An aspartate near the end of a helix, with a leucine beside it and an acidic loop just beyond, marks this site on the divalent cation tolerance protein from Vibrio. The binder is a helical miniprotein of 85 residues. All structures and effects on binding here are computed, and none has been tested by experiment.

Target sequence: MNAPFCMVLTTTNNPQTTKRLIDAILIQKLAACVQCSSIDSHYLWQGKVCNDKETLLVIKTTDASYAALERLIIDLHDYETPQVIKVPFSEGAFAYLQWINQTTQTDSES

Starting binder: GELSADEKRDLARRAYKEIVRILDEQDLEAGADLAYRVVLALRRRQDQEAIRQFAELAERLEENPEDAPEVIAELRERFGPLIAQ

The predicted pose of the binder on its target:
């Protein structure tokens, strides 16, 4: 049976943090892929509309990996309260979903 | 006393963030990358004594940022075997 899948979204404003997150996530097999995009973030802070340039990370993984992935992102992030959002999905091209499953498997999975 | 797995993780996390913040402010990139590799190894091993030693270095660096070269040297000496490849 295919495990439930998710995209995990987080943002960074520091190239070193971005590199550290990507390396740790992939080496620990917590995701099959991390995609990066440059974004402009707009938000209210203390009554002001703020604008910052950030990197959006779109992380393709399984529901089983999410809790460990979330902890890793929080532990290595330089924001005190980073965006970490799980966006579940249940359908995709079969070979792609299989690749996500295979890439995120660990020795503890039987 | 004994720390839970969550308390160990939180202690290592707080220590890592302080060390990296201070070293990045001083443009000591190699030192910050060393602290990064150390915290990854500490998270995996859950060694309470090693985590406490790491946190003590963070506290020293926070109190005396000018000691950064000495703190980096101690990170390398004390934790280098842990992360050696």
């Amino acid at each position: 049976m295919n495990a439930p899948f998710c995209m995990v979204l987080t943002t960074t404003n520091n190239p070193q943090t971005t590199k550290r997150l990507i390396d740790a996530i992939l080496i620990q097999k917590l995701a099959a892929c991390v995609q990066c995009s440059s974004i402009d973030s707009h938000y209210l802070w203390q009554g002001k509309v703020c604008n910052d340039k950030e990197t959006l990370l779109v992380i393709k993984t399984t529901d089983a990996s999410y809790a460990a992935l979330e902890r890793l992102i929080i532990d290595l992030h330089d924001y005190e309260t980073p965006q970490v959002i799980k966006v579940p999905f249940s359908e995709g091209a079969f070979a792609y979903l299989q690749w996500i499953n295979q890439t995120t498997q660990t020795d503890s999975e039987s | 006393g004994e720390l839970s797995a969550d308390e160990k993780r939180d202690l290592a996390r707080r220590a890592y963030k302080e060390i990296v913040r201070i070293l990045d402010e001083q443009d000591l990139e190699a030192g910050a990358d060393l602290a990064y590799r150390v915290v990854l190894a500490l998270r995996r091993r859950q060694d309470q004594e090693a985590i406490r030693q790491f946190a003590e270095l963070a506290e020293r660096l926070e109190e005396n940022p000018e000691d950064a070269p000495e703190v980096i040297a101690e990170l390398r000496e004390r934790f280098g075997p842990l992360i050696a490849q």

On the binder's first helix, Arg9 lies against target Asp75 and the like-charged Arg71, Arg13 against target Ile74 and Asp75, and Tyr16 against target Leu76. Lys17 hydrogen-bonds to the backbone of target His77. On its second helix, Asp33 and Tyr36 engage target Arg20, Tyr36 and Leu40 cover target Leu76, and Arg43 forms a salt bridge with target Asp75. Each variant changes the incumbent, the best binder so far.

## Variant 1

When K17R+D27E is introduced, predicted binding improves. Binder Arg17 gives up lysine's bond to target His77, instead resting on target Asp78 and pairing with Glu80, whose backbone also gains a hydrogen bond from binder Arg13. Binder position 27 makes no lasting contact either way. Arginine's longer reach plausibly suits the acidic loop, though neither change is isolated. Both carry forward.

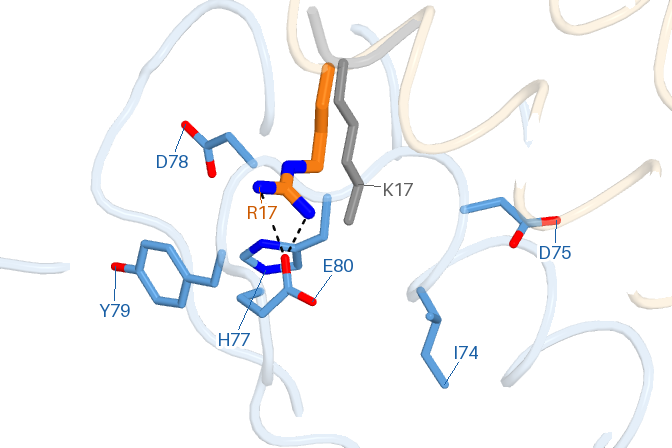
K17R beside target His77, Asp78 and Glu80, with the old side chain gray, the new one orange and target residues blue. Throughout, dashed lines are the polar contacts of just the one model drawn; the text goes by what most predictions agree on, which may be fewer bonds.

## Variant 2

The computed verdict on R13N+Y16E is strongly detrimental. The binder can no longer be placed reliably. Asparagine may be too short for Arg13's backbone bonds to target Ile74 and Glu80, while glutamate would put a charge where a ring covered target Leu76.

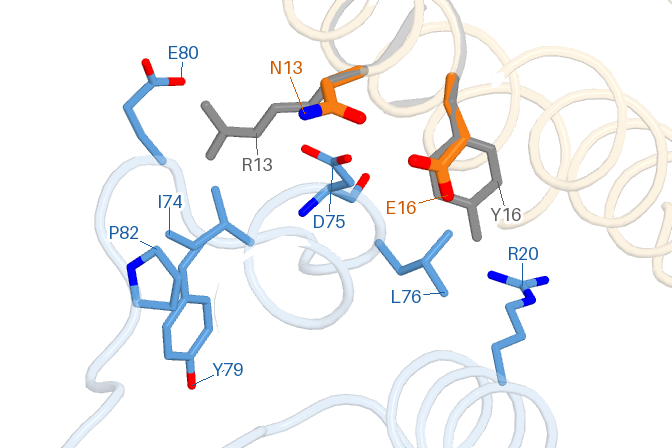
R13N+Y16E overlaid on the incumbent's pose, near target Ile74, Leu76 and Glu80.

## Variant 3

The R9Q+R17Y+V39F variant's predicted grip is far looser, and its position is uncertain. It removes two positive charges near target Asp75 and Glu80 and enlarges a valine that only grazed target Leu76. Lost attraction, crowding or both could be responsible.

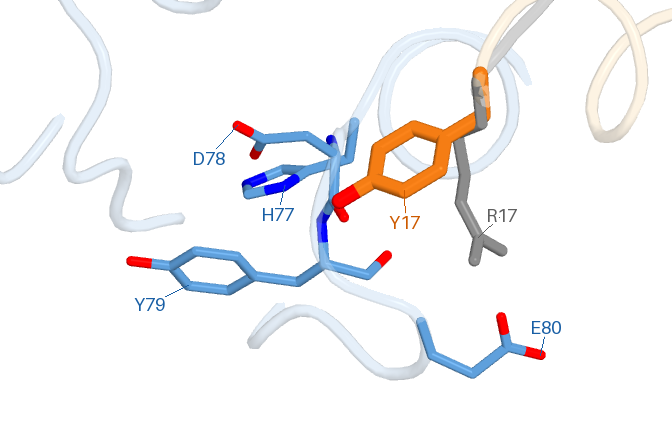
R17Y superimposed on the incumbent's pose, beside target Asp78 and Glu80.

## Variant 4

With Q46M+P81A, modelled binding improves. Neither binder position, 46 in a loop or 81 in the fourth helix, holds a target contact before or after. Binder Val20 now leans on target Arg20, but the contacts offer no direct explanation. Both changes are kept.

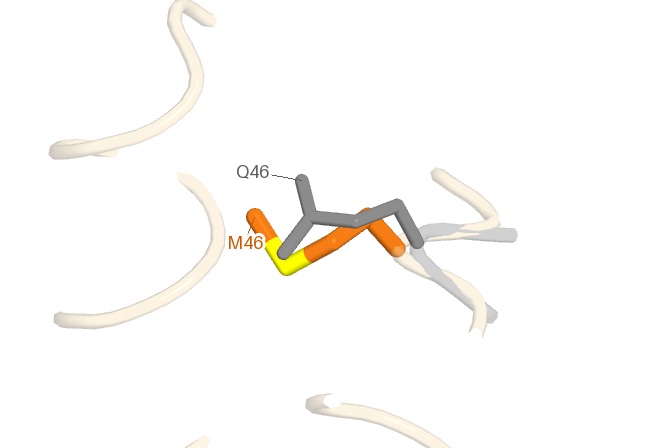
Q46M, with no target residue near enough to draw.

## Variant 5

A15S+I19L+Y36H is predicted to be detrimental. Binder Tyr36 bonded to the backbone of target Arg20 and Ala24 and covered Leu76. The smaller histidine loses these contacts, though it still rests on target Arg20 and adds a hydrogen bond to Asp23. Binder positions 15 and 19 stay off the interface. Binder Leu40 gains target Ala24, while binder Arg13 and Arg17 lose packing against target Ile74 and Asp78, respectively.

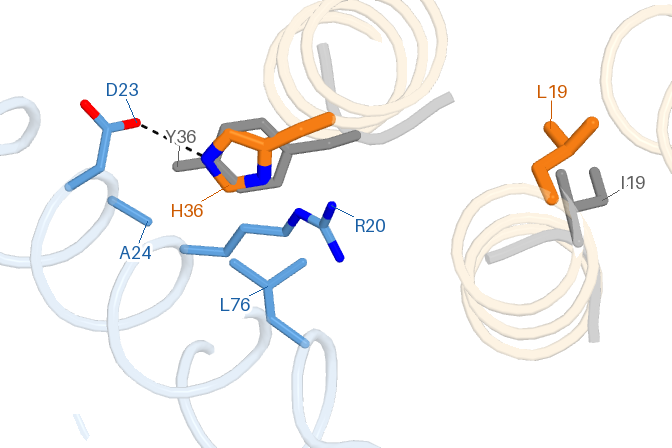
Y36H+I19L with target Arg20, Asp23, Ala24 and Leu76.

## Variant 6

The A15S+Y36H variant's modelled grip is looser than the incumbent's. Binder His36 now only rests on target Arg20, and binder Arg17 again leaves target Asp78. New contacts, including a salt bridge from binder Asp33 to target Lys19, apparently do not compensate. A decline thus occurs without I19L, but the other two changes remain entangled.

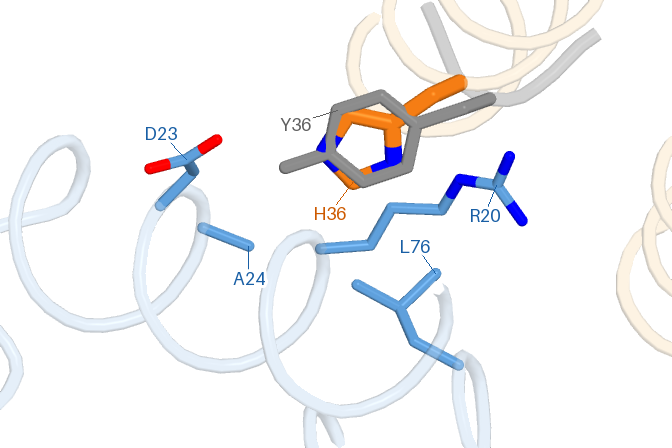
Y36H among target Arg20, Asp23, Ala24 and Leu76.

## Variant 7

When R13Y+R43H enters the incumbent, predicted binding declines sharply, leaving no trustworthy arrangement. Binder Arg13 bonded to the backbone of target Ile74, Tyr79 and Glu80, and binder Arg43 paired with target Asp75. Rigid, largely neutral rings probably cannot replace arginine's charge and multiple hydrogen-bond donors.

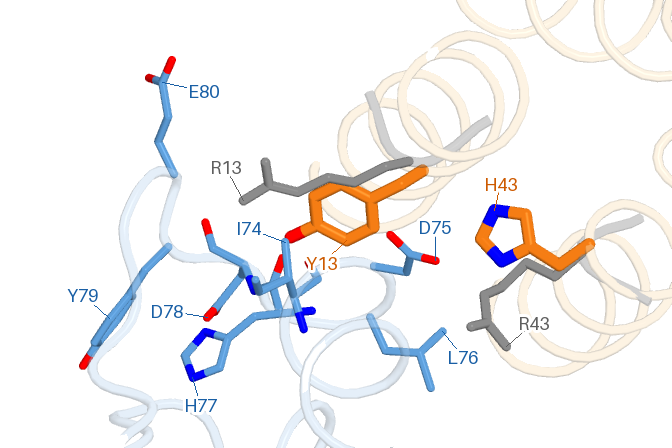
R13Y+R43H overlaid on the incumbent's pose, near target Ile74, Asp75 and Glu80.

## Variant 8

For R13A+R17N+Y36N, the computed verdict is severely detrimental. No dependable complex emerges. All three side chains shrink, presumably withdrawing from both the target's acidic loop and its Arg20 helix.

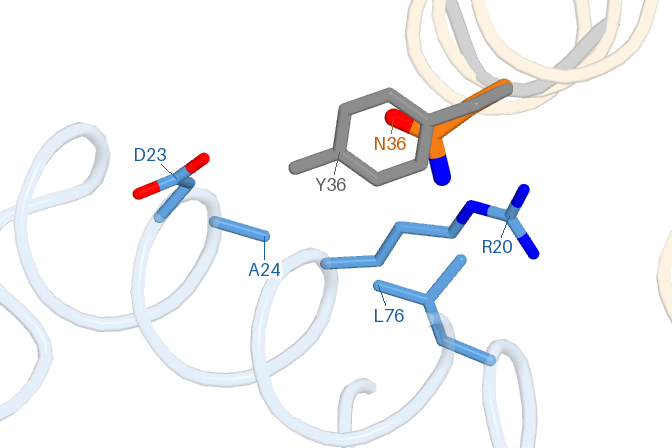
Y36N placed in the incumbent's pose, facing target Arg20, Ala24 and Leu76.

## Variant 9

The R13Y+V20E+R44K variant is expected to grip far more loosely, and its placement is unresolved. Binder Glu20 could in principle pair with target Arg20, and binder Arg44 had no regular partner. Losing the backbone bonds made by binder Arg13 is a likely cause, though not an isolated one.

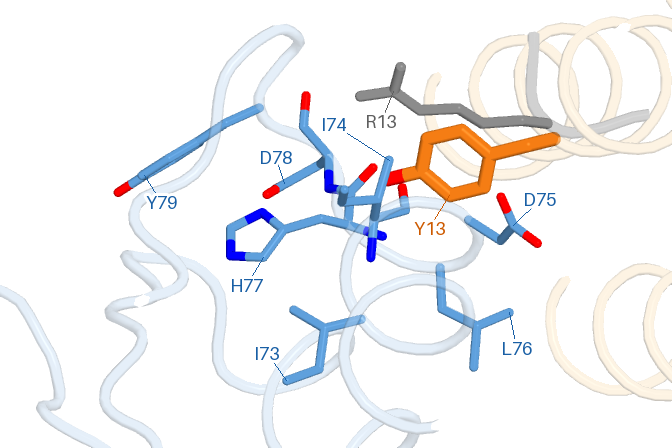
R13Y superimposed on the incumbent's pose, beside target Ile74, Asp75 and Tyr79.

## Variant 10

With Y36Q+R43N+R44N, modelled binding falls steeply. Binder Gln36 touches target Leu76 but loses tyrosine's backbone bonds. Binder Asn43 leaves target Leu72 and offers Asp75 a neutral hydrogen bond, probably a poor substitute for a salt bridge. Binder Leu40 picks up target Leu72, and binder position 44 stays unengaged.

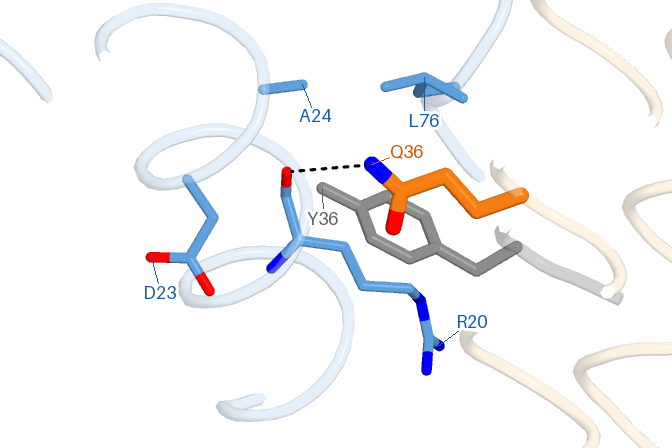
Y36Q with target Arg20, Asp23, Ala24 and Leu76.

## Variant 11

The prediction for Y36Q+R45H is strongly detrimental. Binder Gln36 keeps its hold on target Arg20 but loses Ala24 and Leu76, and binder Arg43 stops packing against target Asp75. Since binder position 45 has no steady partner, the loss of the broad ring at 36 is the likelier cause.

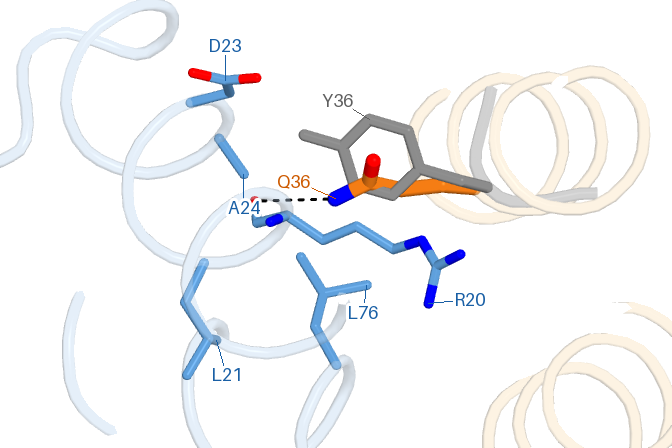
Y36Q near target Arg20, Leu21, Ala24 and Leu76.

## Variant 12

The R17M+L40F+R44Q variant's predicted grip is much looser, with no reliable docking. Methionine brings no charge to target Asp78 and Glu80, and phenylalanine may be too bulky where leucine met target Leu76. Binder Arg44 had no stable contact to lose.

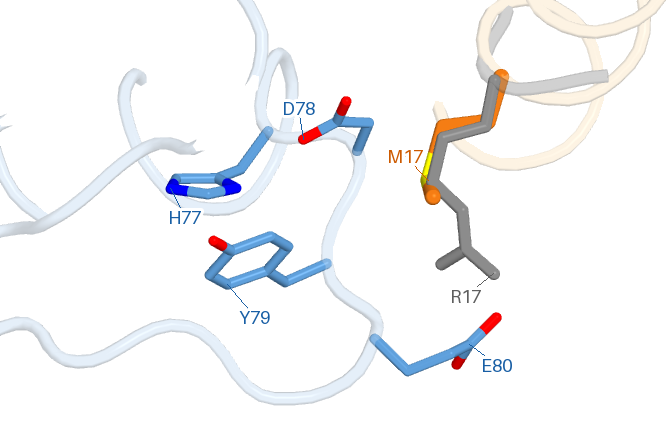
R17M overlaid on the incumbent's pose, beside target Asp78 and Glu80.

## Variant 13

When A12L+Y36H is introduced, predicted binding improves. Binder His36 stays on target Arg20 and trades tyrosine's backbone bonds for a hydrogen bond to target Asp23. Binder Arg9 gains a salt bridge to target Asp75, and binder Leu40 reaches target Ala24.

Histidine made the same contacts in variant 5, which lost, so its companions seem to matter. Binder Leu12 has no steady target contact but might adjust how the helices sit. Both changes carry forward.

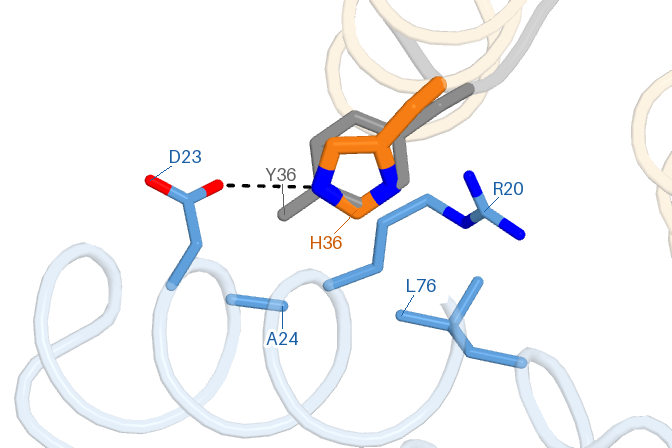
Y36H beside target Arg20, Asp23 and Ala24.

## Variant 14

The computed verdict on R17K+H36Y+L40M is detrimental. Binder Lys17 bonds to the backbone of target His77 and Tyr79, surrendering the Glu80 salt bridge to binder Arg13. Binder Tyr36 regains its backbone bonds, and Met40 spreads from target Ala24 onto Gln28, Leu72 and Leu76. More contacts need not mean a better design. Losing arginine at 17 may contribute, consistent with variant 1.

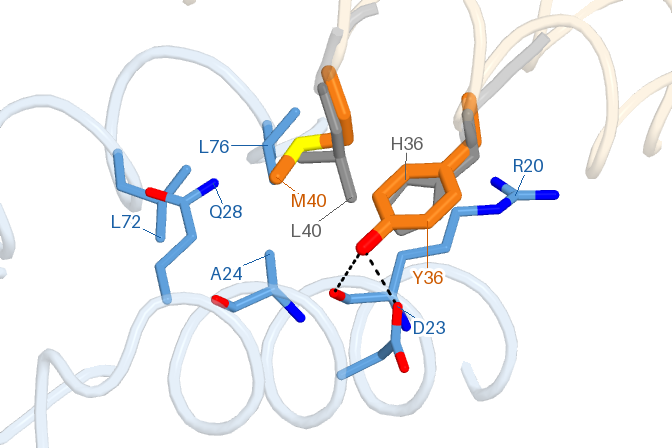
H36Y+L40M with target Arg20, Asp23, Ala24, Gln28, Leu72 and Leu76.

## Variant 15

The R9K+R43Q variant's modelled grip is far looser, and no convincing complex forms. Both binder arginines made salt bridges with target Asp75. Lysine keeps the charge without the flat guanidinium group, and glutamine has neither, so the pair probably holds that carboxylate poorly.

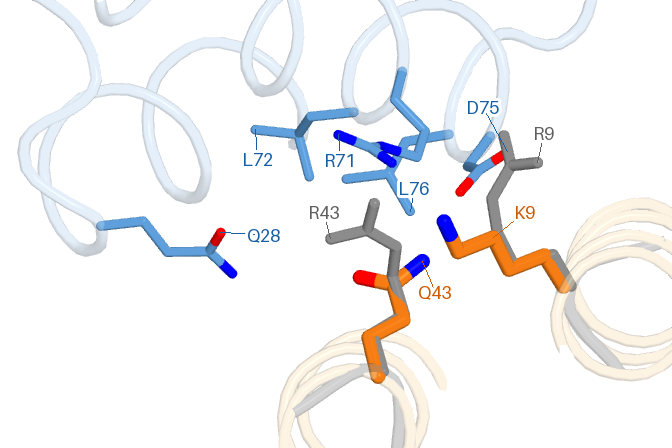
R9K+R43Q placed in the incumbent's pose, around target Arg71, Leu72 and Asp75.

## Variant 16

With D10E+I19L, predicted binding holds about steady. Binder Glu10 approaches the like-charged target Glu80, and binder Arg9 loses its salt bridge to target Asp75, with little apparent net cost. Binder position 19 remains outside the interface. The incumbent stays.

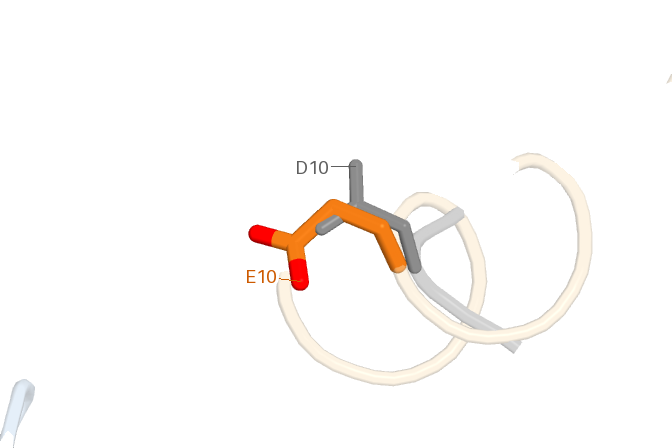
D10E, with no target residue within drawing range.

## Variant 17

D10E+A15S+V38A is predicted to be beneficial. None of these binder positions, two in the first helix and one in the second, touches the target consistently before or after, so the contacts leave the gain unexplained. All three changes are kept.

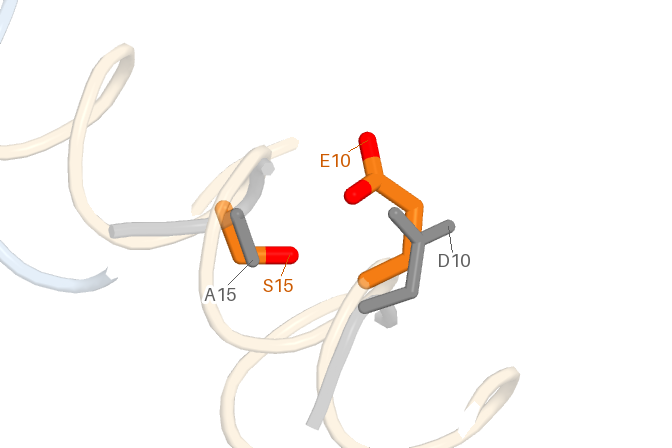
D10E+A15S, with no target residue close enough to show.

## What the target favors

Variant 17 is the best design, with predicted binding far better than the start and a confidently modelled interface. It carries D10E+A12L+A15S+K17R+D27E+Y36H+V38A+Q46M+P81A.

Final binder: GELSADEKRELLRRSYREIVRILDEQELEAGADLAHRAVLALRRRMDQEAIRQFAELAERLEENPEDAPEVIAELRERFGALIAQ

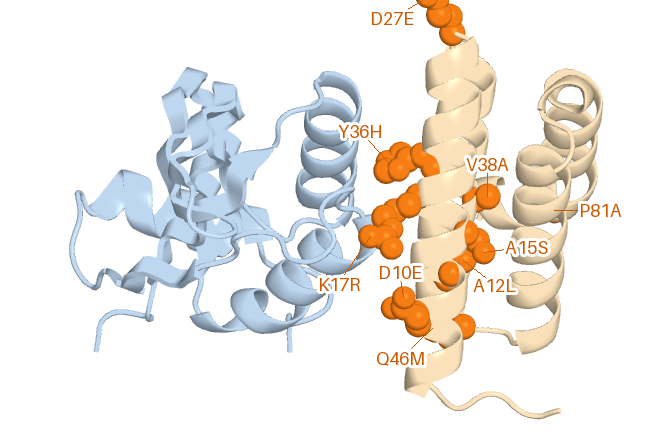
The final complex, with the target pale blue, the binder pale orange and side chains that differ from the start as orange spheres.

The predictions favor arginines facing the target's acidic stretch. Binder Arg9 and Arg43 pair with target Asp75, binder Arg13 bonds to the backbone of target Ile74 and Glu80, and binder Arg17 pairs with target Glu80. Alongside them, binder Tyr16 and Leu40 give nonpolar cover to target Leu76 and Ala24.

At target Arg20 and Asp23, the favored design offers opposite charges through binder Asp24 and Arg37, although neither was varied. Binder Val20 and a ring at 36 lie against target Arg20. That ring can be tyrosine or histidine, with histidine favored only in designs that also carry Leu12.

The predictions argue against replacing the four arginines at binder positions 9, 13, 17 and 43, or placing an amide at 36, an acid at 16 or 20, or phenylalanine at 39 or 40. These changes all came in combinations, so each individual warning is an inference, best supported where losses recur, as at positions 13, 17, 36 and 43.